Designing a minibinder against a RelE/ParE family toxin

The target is a bacterial type II toxin-antitoxin system toxin of the RelE/ParE family.

Target sequence: MMFSLRLTEAAQSDIIEILVWSEAEFGERVRGLYEHLIATALRDIAAAPERPGSKSRPELGSDARSWHLRGSRDRARRSDGVVNRPRHFLIYKVADNRTIVITRILHDAMELRRHLPSSADHPFRDADH

Starting binder: MSEEKEKVKSIQTLSREGDKFYLTIEATRTKGKNKKIQKVTLRIEFDEKEFFELLEKIFKSQR

Structure prediction before any mutation:
Amino acid sequence: MMFSLRLTEAAQSDIIEILVWSEAEFGERVRGLYEHLIATALRDIAAAPERPGSKSRPELGSDARSWHLRGSRDRARRSDGVVNRPRHFLIYKVADNRTIVITRILHDAMELRRHLPSSADHPFRDADH
Amino acid sequence: MSEEKEKVKSIQTLSREGDKFYLTIEATRTKGKNKKIQKVTLRIEFDEKEFFELLEKIFKSQR
């Protein structure tokens, strides 16, 4: 049972940023792999928004959920490759009338920073790197 | 300084090409002093059942 998708302006900008970054860093082939990975993840969530691996994220909003792109990696495999170690997740909510609102697409290091103690003077956790 | 340093829009299109069915998401961003346009396209392939479920949902939501 498919849900419709709506992307916020922030989510649209996140997608553009990821794809522009991937092309600049790795070239057009890898950008294509990222395009397919994101598209596959959107399809996966639209088909089953609470699928195994999806997590409730109340700290991001009472209705917020996250889906790490690694959960879509194998389905996104192409003959010319796959994004081997995806580092992003979708933030979304399930709105009424079977609509999924994609609010952000964040690097998983950003999620870690949201959970860090406020006393940290660093942009990241030292012990985890 | 302008608050319009970034403008983003997107278009979603449902389409059928023979026996294949697609949702295409095209997002466009205008950014920077030179008004650079960045455009990306995501294409999601569905089977026939999935596609018509999306259409039915859209049709019903207009009522």
């Amino acid at each position: 049972m498919m849900f419709s998708l709506r992307l916020t302006e922030a989510a649209q900008s996140d997608i553009i940023e990821i794809l522009v970054w991937s092309e600049a860093e790795f070239g057009e082939r890898v950008r294509g792999l990222y395009e397919h990975l994101i598209a596959t993840a959107l399809r996966d969530i639209a088909a089953a928004p609470e699928r195994p691996g999806s997590k409730s994220r109340p700290e991001l909003g009472s209705d917020a959920r996250s889906w790490h792109l690694r959960g879509s990696r194998d389905r996104a495999r192409r003959s010319d490759g796959v994004v081997n170690r995806p580092r992003h997740f979708l933030i979304y909510k399930v709105a009424d009338n079977r609509t999924i609102v994609i609010t952000r697409i964040l690097h998983d290091a950003m999620e870690l920073r949201r959970h860090l103690p406020s006393s940290a003077d660093h942009p990241f956790r030292d012990a985890d790197h | 300084m302008s608050e319009e340093k970034e403008k983003v829009k997107s278009i979603q299109t449902l389409s059928r090409e023979g026996d294949k069915f697609y949702l295409t998401i095209e997002a466009t961003r205008t950014k920077g002093k030179n008004k650079k346009i960045q455009k990306v396209t995501l294409r999601i392939e569905f089977d026939e059942k999935e596609f018509f479920e999306l259409l039915e949902k859209i049709f019903k939501s207009q009522r």

Every structure and binding change here is computed, and none is measured.

1. Does the binder's L54A variant retain less affinity for the target than the starting design, our first parent? Prediction: Yes, far less. L54, in the binder's helix, packs against target M2. With alanine, no reliable bound arrangement emerges. The shorter side chain may withdraw hydrophobic support from the interface or from the binder's own fold.

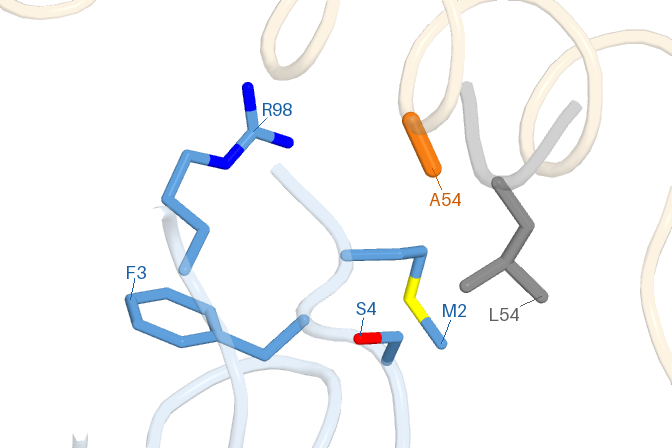
L54A laid onto the parent's pose near target M2, F3, S4 and R98, with the old side chain gray, the new one orange and target residues blue. Here and below, any dashes link polar atoms that lie close in one sampled model; the description keeps to bonds found in a majority of the models.

2. Is the binder worse after E6D than the parent is? Prediction: No, it binds better. E6, on the binder's first strand, hydrogen-bonds to target S13. Aspartate keeps the charge but is one carbon shorter and makes no lasting target contact. The contacts do not explain the gain. E6D joins the parent.

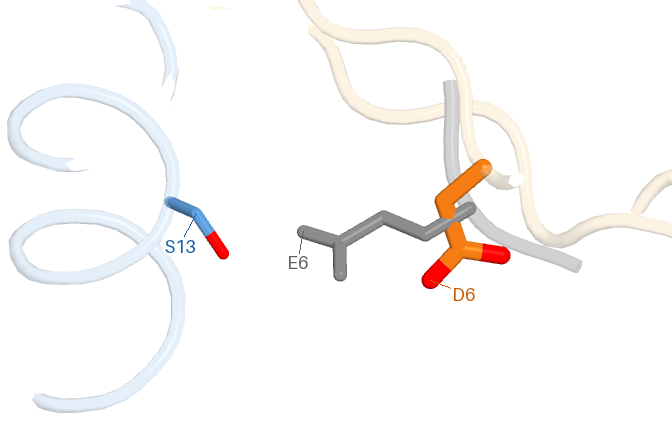
E6D beside target S13.

3. Will the target be bound less tightly after A27F? Prediction: Yes, less tightly. On the binder's second strand, A27 rests against target I16. Phenylalanine also reaches target L7, Q12 and I15, and binder V8 picks up target S13. However, binder R29 stops packing on target E17, and binder L42 loses target I38. The rigid ring may disturb its neighbors' fit.

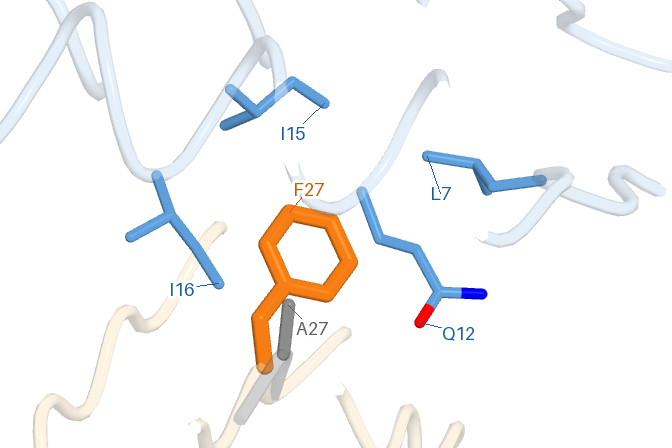
A27F among target L7, Q12, I15 and I16.

4. Would T41H help or hurt the interaction with the target? Prediction: Hurt, and badly. T41, on the binder's third strand, only grazes target E35, yet histidine leaves the complex without a dependable pose. So faint a contact cannot explain this. Perhaps the strand needs threonine, whose branched side chain suits a β-sheet.

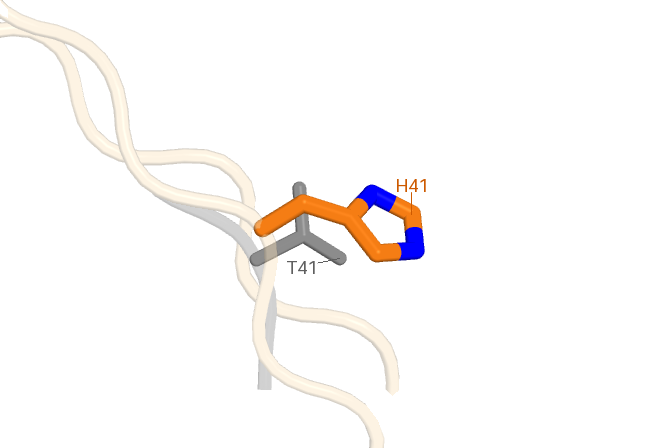
T41H, with no target residue close enough to draw.

5. How does A27Y alter the interaction between binder and target? Prediction: The interaction is greatly diminished. The parent's alanine sits against target I16, whereas the tyrosine variant cannot be placed with confidence. Tyrosine adds a hydroxyl to the ring tried in step 3, and this largely nonpolar patch may accommodate neither the bulk nor the polar tip.

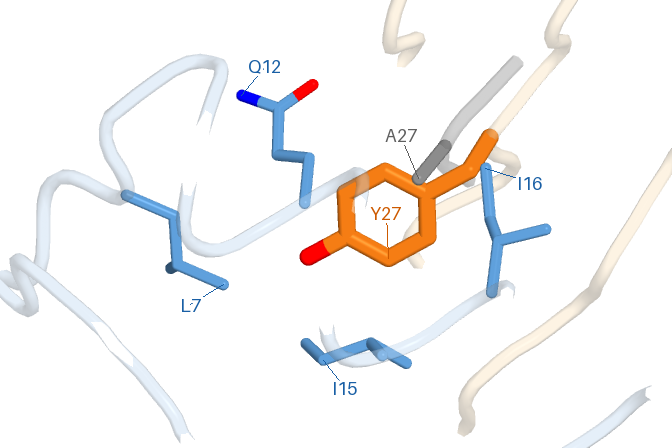
A27Y near target L7, Q12, I15 and I16.

6. Does the I44L variant retain less affinity than the parent? Prediction: Yes, much less. I44, on the binder's third strand, lies against target A39, L42 and R43. With leucine, no convincing complex forms in the model. The two side chains match in size but branch differently, so shape or isoleucine's preference for strands probably matters.

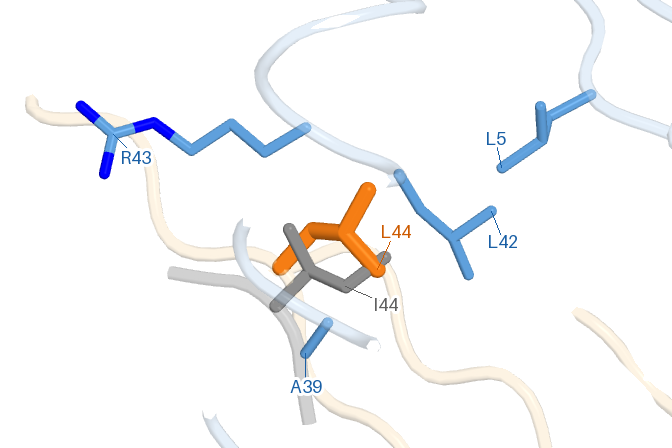
I44L near target L5, A39, L42 and R43.

7. Does A27L make a worse binder than the parent? Prediction: No, it binds better. Where alanine meets only target I16, leucine covers target Q12, I15 and I16. The gain comes despite two lost hydrogen bonds, from binder S10 to target Q12 and from binder R29 to target S13. Leucine seems to fill the space with a smaller, more adaptable shape than either ring. A27L is carried forward with E6D.

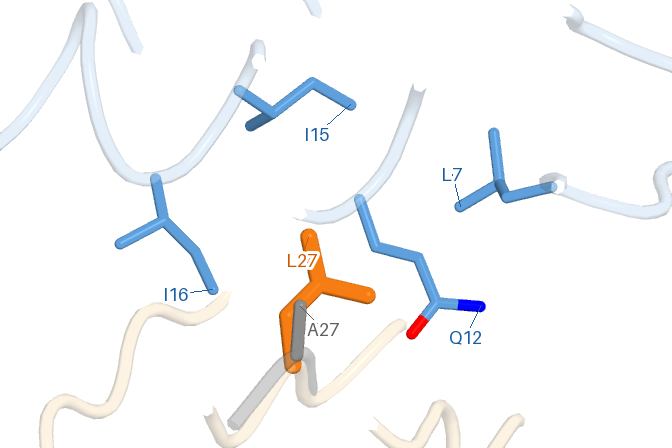
A27L among target L7, Q12, I15 and I16.

8. Will the target be held less tightly after K57A? Prediction: No, more tightly. K57, in the binder's helix, hydrogen-bonds to target S4, T99 and the N97 backbone, and lies against target R98. Alanine gives up those bonds and packs on target F3, S4 and R98. Target R98 also gains a salt bridge with binder E56 and a backbone hydrogen bond with binder E53. Removing a long, positive side chain may let the helix settle closer to that arginine. The parent now carries E6D, A27L and K57A.

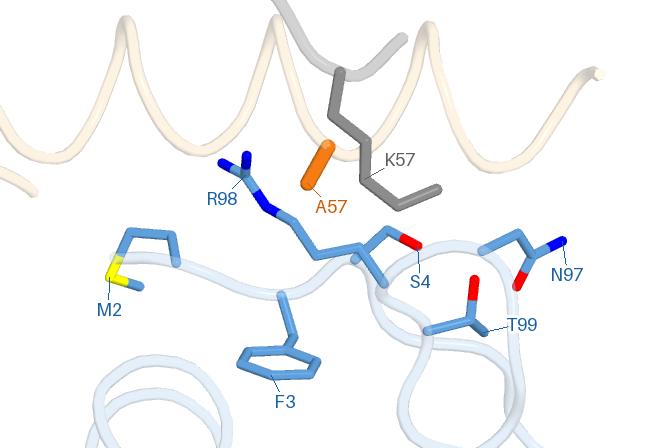
K57A with target M2, F3, S4, N97, R98 and T99.

9. Would V8L help or hurt binding? Prediction: Neither, really. On the binder's first strand, valine packs on target Q12, while leucine meets target E9 and S13 instead. Trading one polar surface for another apparently offers a larger hydrophobic side chain little. The parent keeps V8.

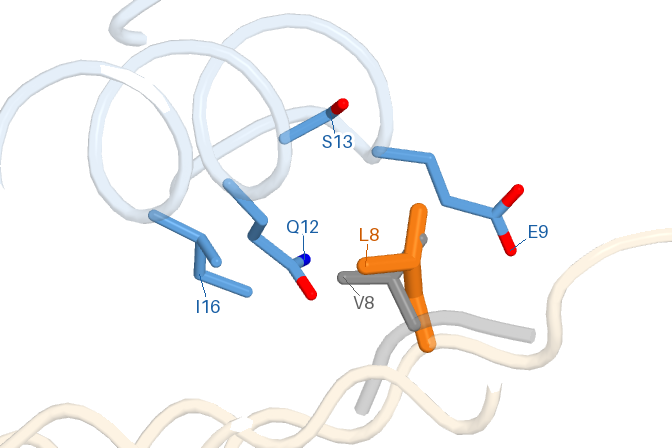
V8L near target E9, Q12, S13 and I16.

10. What does S10E do to the interaction? Prediction: It leaves it essentially unaltered. Serine on the binder's first strand rests against target Q12, and glutamate hydrogen-bonds to it. Binder V8 also reaches target I16, and binder K31 forms a salt bridge with target E17. The new polar contacts may only repay the cost of shedding water. S10 stays.

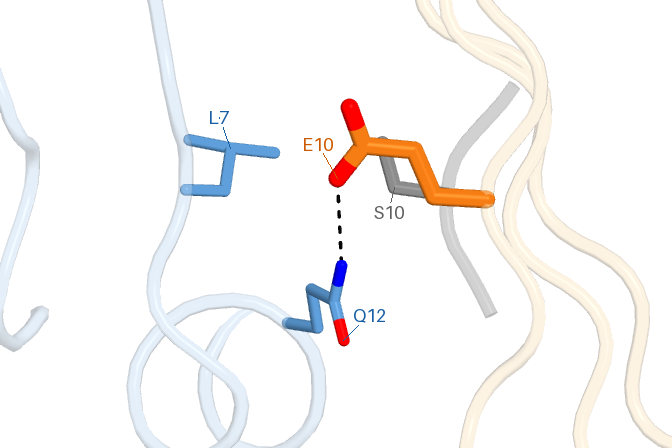
S10E beside target L7 and Q12.

11. Does the F46M variant retain less affinity than the parent? Prediction: No, about the same. F46, on the binder's third strand, packs against target M2, while methionine has no consistent target partner. Elsewhere, binder V8 meets target E9, and binder K9 gains a backbone hydrogen bond with target Q12. The ring's contact appears dispensable or compensated, but the parent keeps F46.

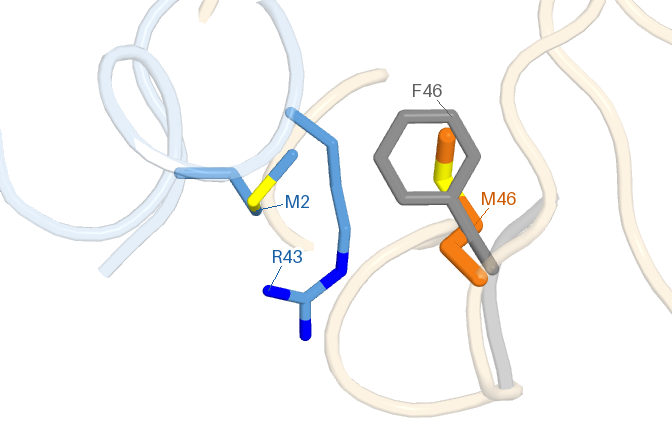
F46M near target M2 and R43.

12. Is this a worse binder after R29V? Prediction: Yes, it binds worse. From the binder's second strand, R29 lies across target I16 and E17 and forms a salt bridge with the glutamate. Valine keeps only the I16 contact. Arginine's reach and positive charge probably both suit this junction of hydrophobic and acidic surface.

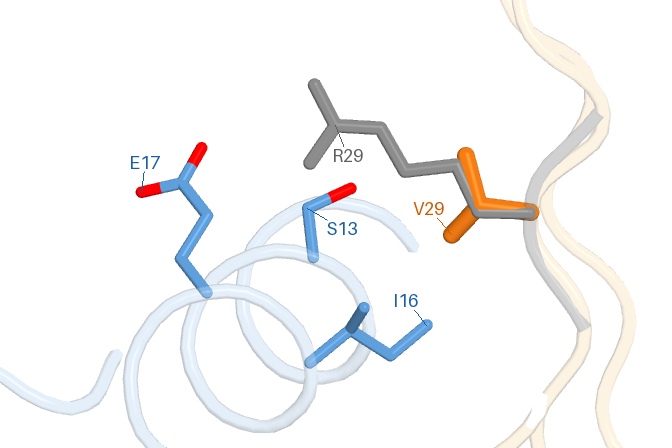
R29V with target S13, I16 and E17.

13. Will the target be bound less tightly if L54A is made in the current parent? Prediction: Yes, less tightly, though the drop is milder than in step 1. Binder L54 now only brushes target M2, F3 and S4, and alanine brushes M2 alone. The V8 and K9 contacts of step 11 reappear without rescuing it. A penalty with so little direct contact suggests that leucine helps hold the binder's helix in place.

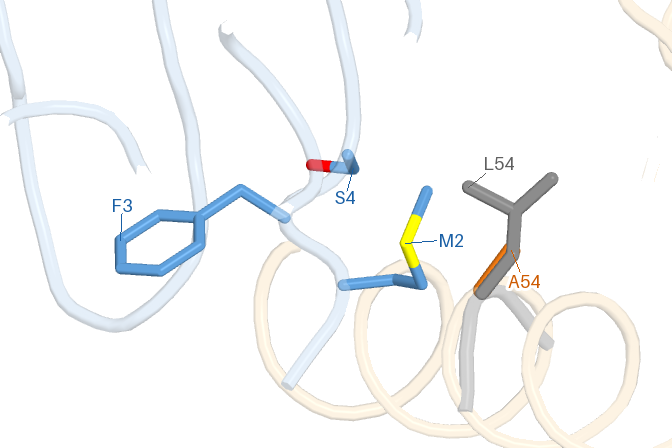
L54A near target M2, F3 and S4.

14. Would K60D help or hurt the interaction? Prediction: Neither, really. K60, near the end of the binder's helix, puts a positive charge close to target R98. Aspartate packs against that arginine and forms a salt bridge, while binder V8 touches target E9. Water may screen this charge pair, or binder E56 may already satisfy the arginine. K60 remains.

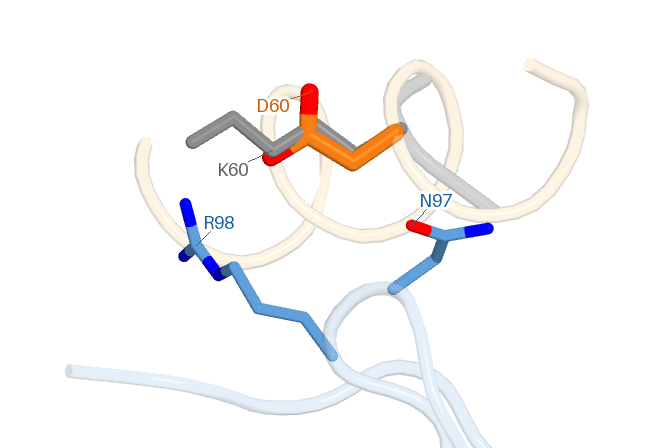
K60D beside target N97 and R98.

15. How does S61A alter the interaction? Prediction: It is practically unchanged. At this position in the binder's helix, serine and alanine both merely skim target S4, N97 and T99, so the hydroxyl seems to contribute little. The V8 and K9 contacts of step 11 return, again with no net benefit. The parent keeps S61.

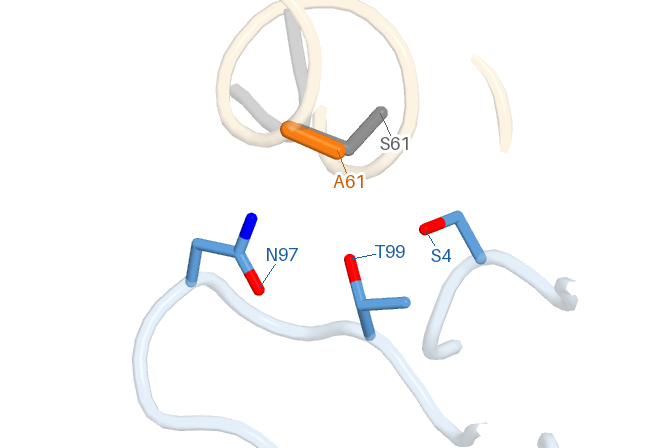
S61A near target S4, N97 and T99.

16. Does the F46I variant retain less affinity than the parent? Prediction: Yes, it retains less. Isoleucine trades the ring's contact with target M2 for one with target R43, and binder V8 touches target E9. Methionine also loses M2 without penalty, so that loss alone is an unlikely cause. The shorter, branched isoleucine may fit this site less well.

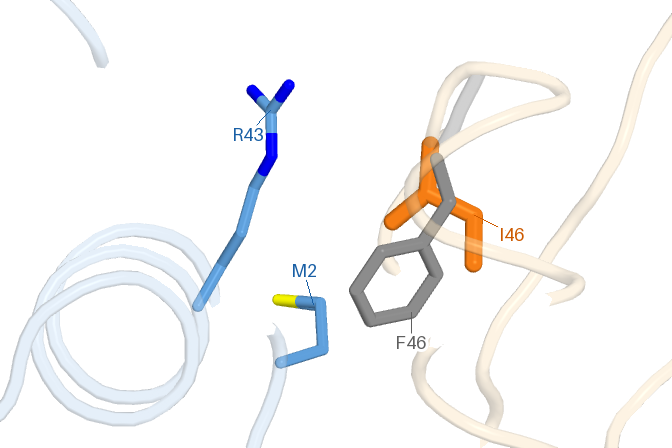
F46I near target M2 and R43.

The best design carries E6D, A27L and K57A, and is predicted to bind far better than the start, with a confidently modelled interface.

Final binder: MSEEKDKVKSIQTLSREGDKFYLTIELTRTKGKNKKIQKVTLRIEFDEKEFFELLEAIFKSQR

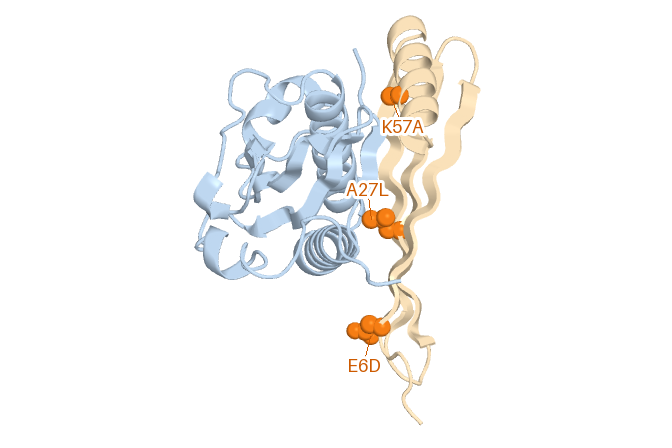
The final complex, with the target pale blue, the binder pale orange and side chains that differ from the start as orange spheres.

What does this target want from a binder? The predictions favor aliphatic side chains along its helices: binder L27 against target Q12, I15 and I16, and binder I44 against target A39, L42 and R43. Binder V40 and L42 extend this surface, though neither is varied here. Binder position 29 favors a long, positive side chain paired with target E17.

Near the target's N-terminus and R98, the predictions favor a small residue at binder position 57, supported by L54, with acidic E53 and E56 engaging target R98 and E50 pairing with target R43. Elsewhere on the binder, they favor aspartate over glutamate at 6, threonine over histidine at 41, and phenylalanine or methionine over isoleucine at 46.

They disfavor aromatic rings at binder position 27, leucine at 44, and shortening R29 or L54. The mutations tried at 8, 10, 60 and 61 make little predicted difference, so an extra hydrogen bond or salt bridge is not by itself a reason to expect tighter binding.